The target is citrate lyase acyl carrier protein from Mycoplasmatota.

Target sequence: MKGTAGSKESNDCLITIESSVERKIEINSIVGVFFYDQILKVVEDTLDEQELYNVKVIVEDKGALDYTIKSRLLTAIERMREDV

Starting binder sequence: DEDAEKELVDEDGNVVFVLTKAEAQAFGSPEGLKDPAVKARLERLKRLYRAGEIVGAKELVDAIIDRAEAVEAELRQ

Computed backbone of the complex, before any changes:
Amino acid sequence: MKGTAGSKESNDCLITIESSVERKIEINSIVGVFFYDQILKVVEDTLDEQELYNVKVIVEDKGALDYTIKSRLLTAIERMREDV
Amino acid sequence: DEDAEKELVDEDGNVVFVLTKAEAQAFGSPEGLKDPAVKARLERLKRLYRAGEIVGAKELVDAIIDRAEAVEAELRQ
């Protein structure tokens, strides 16, 4: 089961989520030097809200605002759940 | 990390701006942008960037300015 949303364009992020044996979060961001912990918190909080534990999330961020990151992750989750 | 800084240099290698983590976060915060000292620093960064005085780290600087301008636009509404 795998879902993808977003893009690698400026002010966007590309998020991939898939089933995993444990929660794994990988963040590759052009603003990560300053915002890594903030981005991680958005991802973790969203996964917790969705009760998703055994997933791998890859965030390839080009400066997306926090609400954009959450929106892309929710869409990727929806697409993963639709992938039978 | 809290001590993270990025020295922004011109084409001659002179440091023209030191961007701290706290400052970058303040630029992207409605609360931060209410502080006149923070606003003045942001305007200096914008002037340097728009004048082409910063070489390297352009994706980082561009993203920080774009984020700050989005916050500024929301505060005006």
């Amino acid at each position: 089961m795998k879902g993808t949303a977003g893009s690698k364009e400026s002010n966007d992020c590309l998020i991939t989520i898939e089933s995993s044996v444990e929660r794994k979060i990988e963040i590759n961001s052009i603003v990560g030097v300053f915002f890594y912990d903030q981005i991680l918190k958005v991802v973790e909080d969203t996964l917790d809200e969705q009760e998703l534990y055994n997933v791998k999330v890859i965030v390839e961020d080009k400066g997306a605002l926090d609400y954009t990151i959450k929106s892309r992750l929710l869409t990727a989750i929806e697409r993963m759940r639709e992938d039978v | 990390d809290e001590d993270a800084e990025k020295e922004l240099v011109d084409e001659d290698g002179n440091v023209v701006f030191v961007l701290t983590k706290a400052e970058a976060q303040a630029f992207g915060s409605p609360e931060g942008l209410k502080d006149p000292a923070v606003k003045a620093r942001l305007e200096r960064l914008k002037r340097l960037y728009r004048a082409g005085e910063i070489v390297g780290a352009k994706e980082l600087v561009d993203a920080i300015i774009d984020r700050a301008e989005a916050v500024e636009a929301e505060l005006r509404q």

All structures and binding outcomes here are computed predictions, not measurements.

Binder Leu19, in the second strand, rests against target Phe34. Is changing leucine 19 to arginine likely to hurt the interaction?

Yes, it is predicted to hurt, and the variant has no reliable bound arrangement. A charged side chain is probably a poor replacement for leucine against this aromatic ring. The starting design remains the baseline.

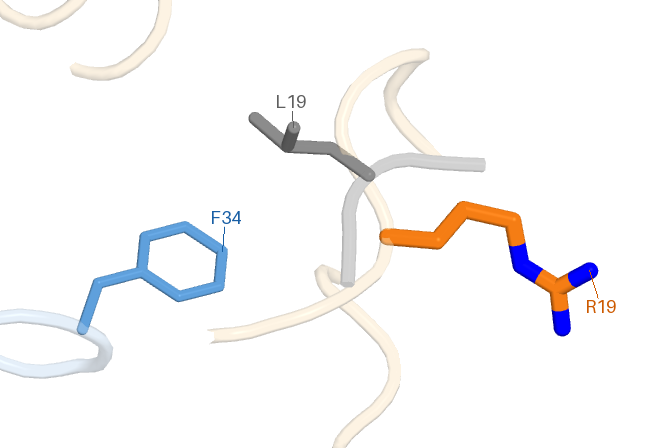
Leucine 19 to arginine beside target Phe34, with the old side chain gray, the new one orange and the target blue. In every panel, a dashed line is a polar contact in that particular model; the discussion ignores those that don't recur across predictions.

Binder Lys21 and Ala24, in the first helix, also lie against target Phe34, while Leu60 in the fourth covers target Val31, Val33 and Phe34. How do lysine 21 to glutamine, alanine 24 to serine and leucine 60 to glutamate together affect the bound state?

The modelled bound state is greatly destabilised, with no dependable placement, and the variant is dropped. Burying glutamate in a hydrophobic patch is a plausible cause, though the substitutions cannot be separated.

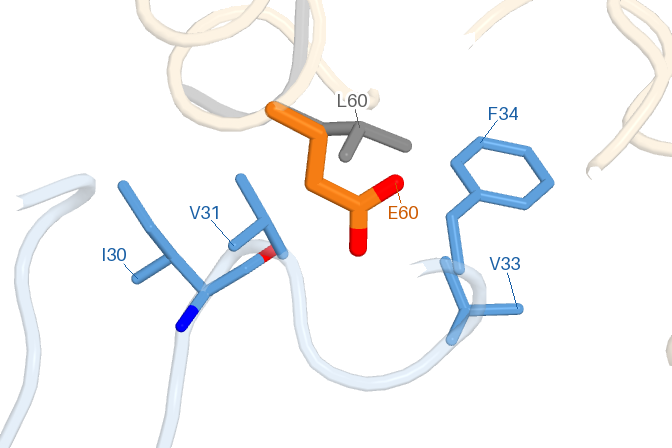
Leucine 60 to glutamate, laid onto the earlier design's pose, with target Ile30, Val31, Val33 and Phe34.

Binder Leu19 and Leu60 both meet target Phe34, and Arg67 in the fourth helix leans on target Phe35 and Leu65. Is a variant with leucine 19 to valine, leucine 60 to phenylalanine and arginine 67 to glutamate affinity-enhancing, affinity-reducing or neutral?

Affinity-reducing, by prediction, so the baseline stands. Its position on the target is uncertain. Resizing both leucines may spoil the fit, and glutamate lacks arginine's reach.

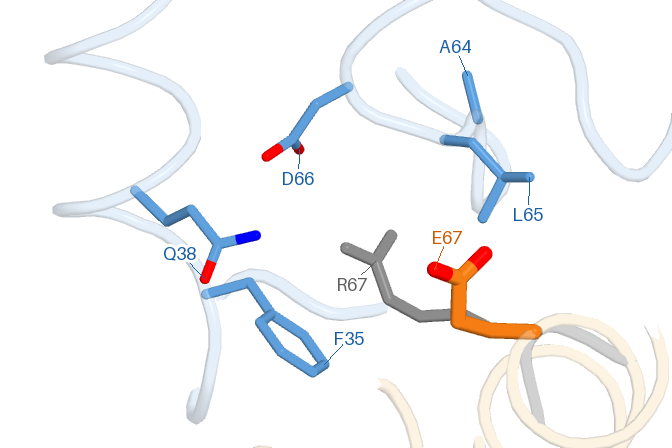
Arginine 67 to glutamate, laid onto the earlier design's pose, with target Phe35, Gln38, Ala64, Leu65 and Asp66.

Binder Lys6, in the first strand, grazes target Phe34, Ala24 sits against it, and Glu59 in the fourth helix brushes target Ile30 and Lys62. Would lysine 6 to glycine, alanine 24 to isoleucine and glutamate 59 to lysine harm binding?

Yes, weaker binding is expected, with no convincing complex, and none is kept. Isoleucine may crowd the ring, glycine may loosen the strand, and the new lysine may repel target Lys62.

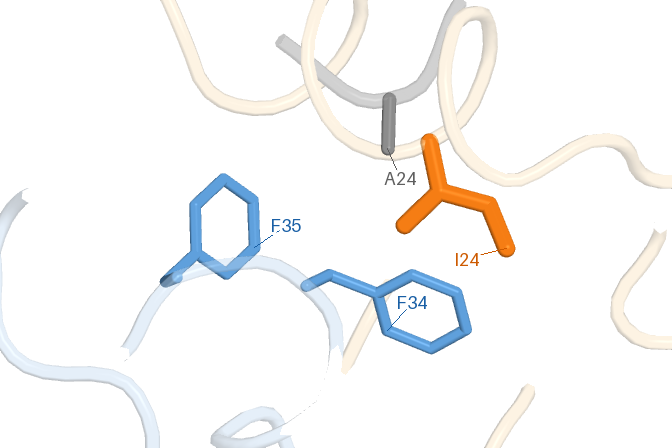
Alanine 24 to isoleucine with target Phe34 and Phe35.

Binder Ala70, in the fourth helix, only just reaches target Leu65. What does alanine 70 to isoleucine do to the bound state?

It stabilises the predicted bound state. Ile70 nestles against target Asn11 and Leu65, and binder Glu59 gains contact with target Ile30. The larger hydrophobic side chain probably fills space that alanine leaves empty. This variant becomes the baseline.

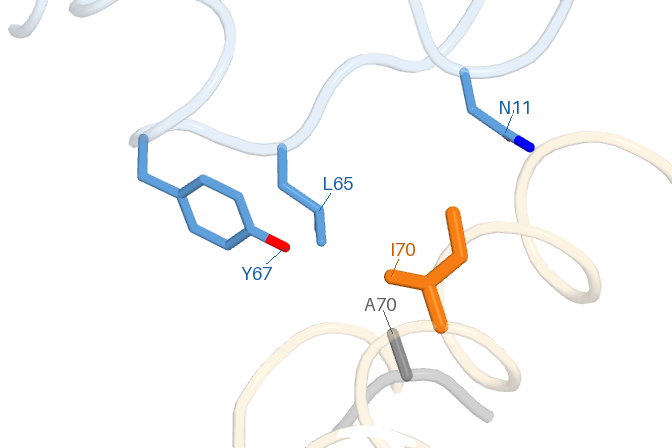
Alanine 70 to isoleucine with target Asn11, Leu65 and Tyr67.

Binder Asp1, at the chain's tip, skims target Asp37, Glu5 in the first strand skims target Phe34, and Leu60 covers the hydrophobic patch. How would you classify aspartate 1 to glycine, glutamate 5 to asparagine and leucine 60 to glutamate?

Strongly affinity-reducing in the model, without a reliable docking position, so the baseline holds. Glu60 again accompanies a large loss, and the cost of burying its charge is the likeliest explanation.

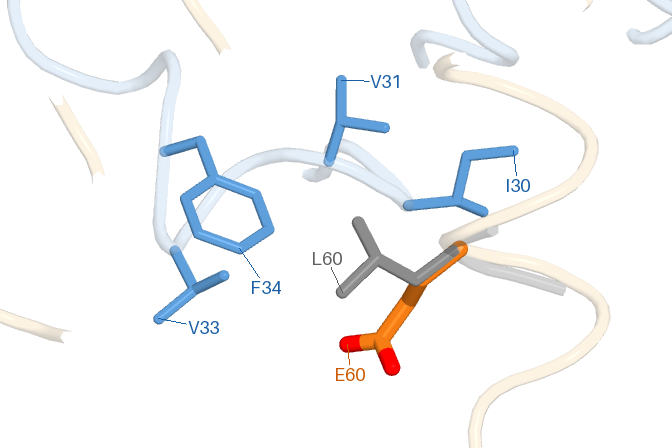
Leucine 60 to glutamate with target Ile30, Val31, Val33 and Phe34.

Binder Ala4, in the opening loop, touches target Phe34. In the fourth helix, Asp66 grazes target Asn11 and Glu74 hydrogen-bonds to target Tyr67. Are alanine 4 to tyrosine, aspartate 66 to glutamate and glutamate 74 to leucine likely to hurt?

Yes, the prediction worsens, and the variant is set aside. Tyr4 meets target Val33 and Phe34, and Glu66 hydrogen-bonds to target Ser10 and Asn11. However, Leu74 makes no lasting contact, and binder Ala24 loses its contact with target Phe35. Those losses may outweigh the gains.

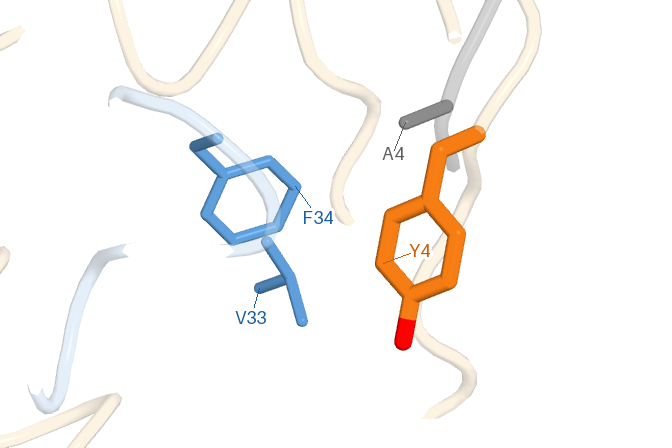
Alanine 4 to tyrosine with target Val33 and Phe34.

Binder Lys6 brushes target Phe34, and Ala24 fits against target Phe34 and Phe35. How would you characterise the impact of lysine 6 to methionine and alanine 24 to glycine?

The computed bound state is severely destabilised and its geometry uncertain, so neither carries forward. Glycine removes the methyl group facing the rings and may weaken the helix, although methionine could contribute too.

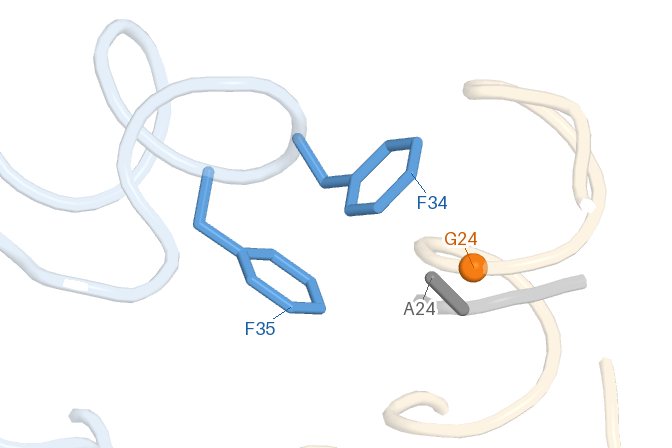
Alanine 24 to glycine with target Phe34 and Phe35.

Binder Leu60 covers the hydrophobic patch and Asp66 skims target Asn11. Arg67 lies along target Phe35, Gly63 and Leu65, hydrogen-bonding to the backbone of target Gly63 and Ala64. Where do leucine 60 to lysine, aspartate 66 to glutamate and arginine 67 to proline leave affinity?

Predicted affinity falls, no trustworthy complex emerges, and the baseline stays. Lysine brings charge to an oily surface, while proline cannot supply arginine's hydrogen bonds and probably distorts the helix.

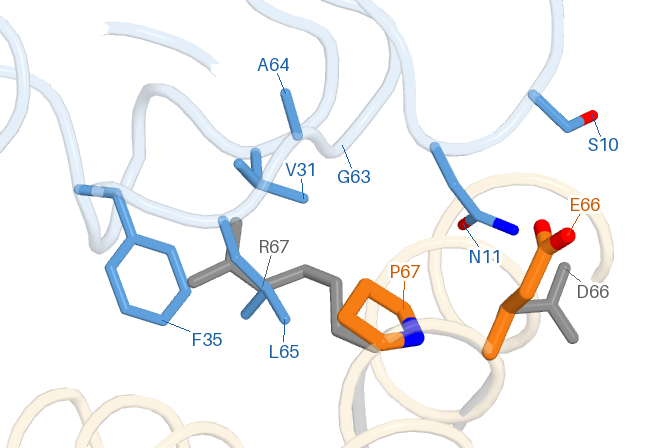
Arginine 67 to proline and aspartate 66 to glutamate, laid onto the earlier design's pose, with target Ser10, Asn11, Val31, Phe35, Gly63, Ala64 and Leu65.

Binder Lys21 touches target Phe34 and forms a salt bridge with target Asp37. Could you say whether lysine 21 to alanine hurts the interaction?

No, the predicted interaction stays about the same, and the baseline keeps lysine. Ala21 still meets the ring, suggesting that the lost salt bridge contributes little.

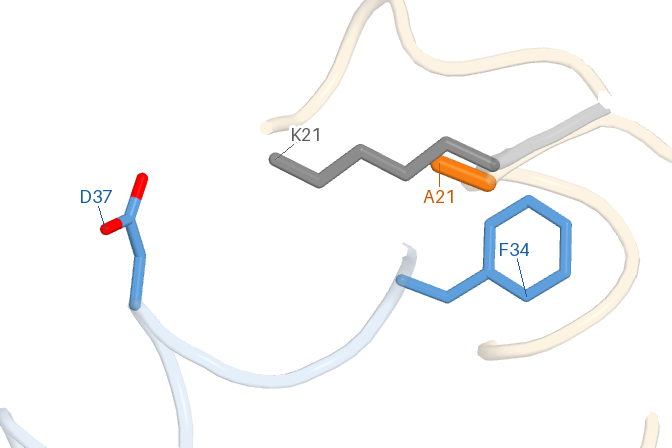
Lysine 21 to alanine with target Phe34 and Asp37.

Binder Leu19 and Lys21 both border target Phe34, with the lysine also pairing with target Asp37. What happens to the bound state with leucine 19 to glutamate and lysine 21 to asparagine?

It is predicted to be greatly destabilised, with no clear placement, and the pair is discarded. Since position 21 tolerates alanine, the charge at 19 is the stronger suspect.

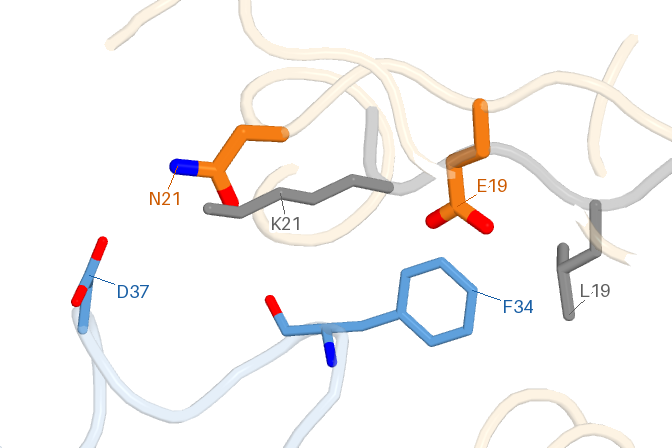
Lysine 21 to asparagine and leucine 19 to glutamate with target Phe34 and Asp37.

Binder Leu19 still rests on target Phe34 in the baseline carrying Ile70. How does leucine 19 to arginine classify here?

As strongly affinity-reducing in the prediction, again without a dependable complex, so leucine stays. Either charge at this position accompanies a loss, which suggests a need for nonpolar contact.

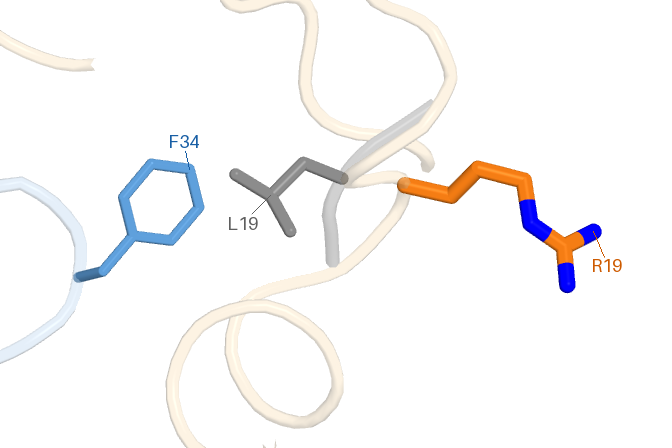
Leucine 19 to arginine with target Phe34.

Given that binder Lys21 contacts target Phe34 and Asp37, is lysine 21 to arginine likely to hurt?

No, predicted binding is essentially unchanged, as is the baseline. Arg21 stays against target Phe34 and trades the salt bridge for hydrogen bonds to the backbone of target Val33 and Phe34. The exchange appears to be roughly even.

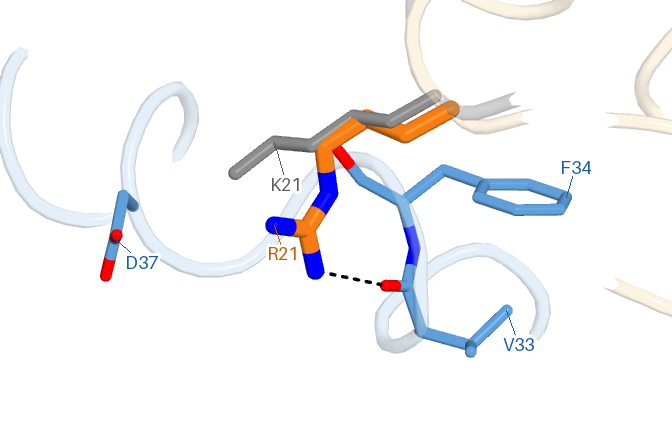
Lysine 21 to arginine with target Val33, Phe34 and Asp37.

Binder Leu60 covers target Val31, Val33 and Phe34, and Ala63, a helical turn away, meets target Ile30. How do leucine 60 to phenylalanine and alanine 63 to serine affect the bound state?

The modelled bound state is destabilised, and neither is kept. Phe60 retains leucine's partners, but Ser63 only brushes target Ile30 and nearby residues. Binder Lys6 gains contact with target Phe34, while Arg67 stops pressing on target Gly63. The bulkier ring may shift the helix, or serine may suit its hydrophobic neighbour poorly.

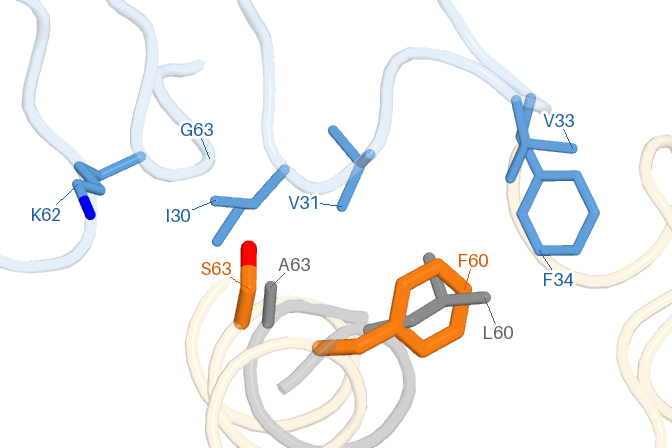
Leucine 60 to phenylalanine and alanine 63 to serine with target Ile30, Val31, Val33, Phe34, Lys62 and Gly63.

Binder Glu5 grazes target Phe34, and Asp66 grazes target Asn11. Would you call glutamate 5 to serine with aspartate 66 to asparagine enhancing, reducing or neutral?

Affinity-enhancing, by prediction, and both join the baseline. Ser5 and Asn66 make the same faint contacts as before, so contacts do not explain the gain. Shedding negative charge at the interface's edge might help.

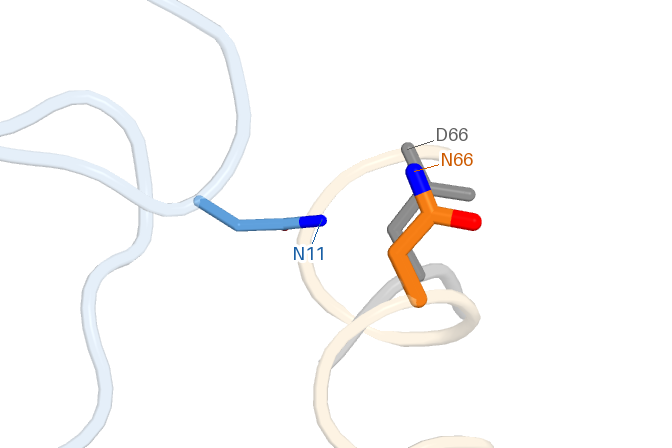
Aspartate 66 to asparagine with target Asn11.

Binder Asp1 now has no lasting contact, Lys6 skims target Phe34, and Gly28 in the first helix skims target Leu65. Will aspartate 1 to proline, lysine 6 to valine and glycine 28 to serine hurt the interaction?

No, they are predicted to help greatly, and all enter the baseline. Val6 settles against target Val33 and Phe34, Ser28 lightly touches target Phe35 and Leu65, and Pro1 stays clear. Valine suits strands and may fit this patch well, though its share of the gain is not isolated.

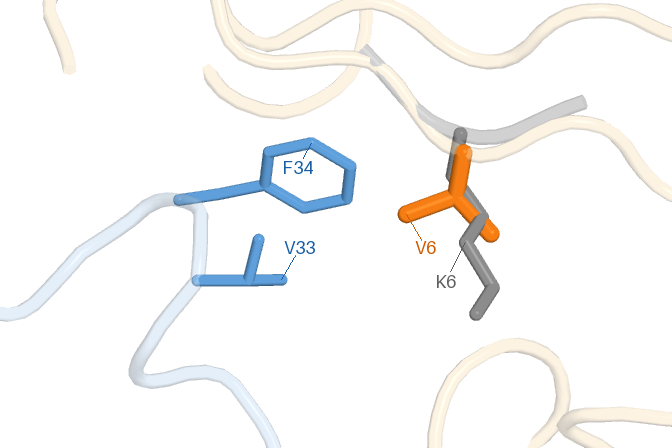
Lysine 6 to valine with target Val33 and Phe34.

Binder Glu53 and Ala57, in a loop, and Lys58, in the fourth helix, have no persistent target contact. What is the impact of glutamate 53 to lysine, alanine 57 to aspartate and lysine 58 to proline?

The predicted bound state is about as stable as before, and the baseline is retained. The new residues also stay off the target, which probably explains the indifference, although binder Glu59 loses contact with target Ile30.

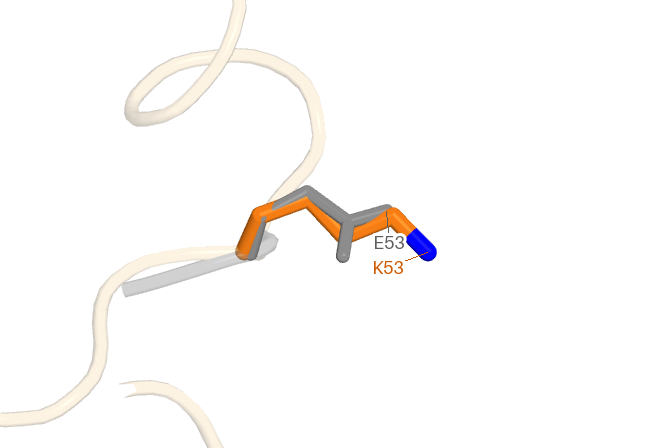
Glutamate 53 to lysine, with no target residue close enough to be drawn.

Which design comes out best overall?

It is the baseline carrying Pro1, Ser5, Val6, Ser28, Asn66 and Ile70. It is predicted to bind far better than the starting design, with a confidently modelled interface.

Final binder sequence: PEDASVELVDEDGNVVFVLTKAEAQAFSSPEGLKDPAVKARLERLKRLYRAGEIVGAKELVDAIINRAEIVEAELRQ

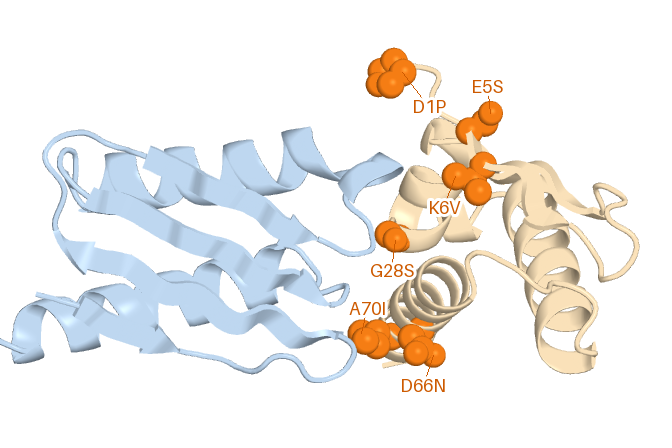
The whole final complex, with the target pale blue, the binder pale orange and side chains that differ from the start as orange spheres.

What does this target want from a binder?

The predictions favor a close hydrophobic fit around target Val31, Val33, Phe34 and Phe35, using leucine at binder positions 19 and 60, valine at 6 and a small alanine at 24. Binder Gln25 adds contact with target Phe35, and Glu59 and Ala63 meet target Ile30. Around target Leu65, the favored arrangement has binder Ile70 and Val71 supplying nonpolar bulk, Arg67 bonding to the target backbone and Glu74 bonding to target Tyr67. Binder position 21 accepts lysine, alanine or arginine, and the uncharged Ser5 and Asn66 are favored as a pair.

The predictions argue most clearly against charge at binder positions 19 and 60. They also caution against replacing Ala24, Ala63, Arg67 or Glu74, or enlarging Leu60, although that evidence comes only from combined substitutions.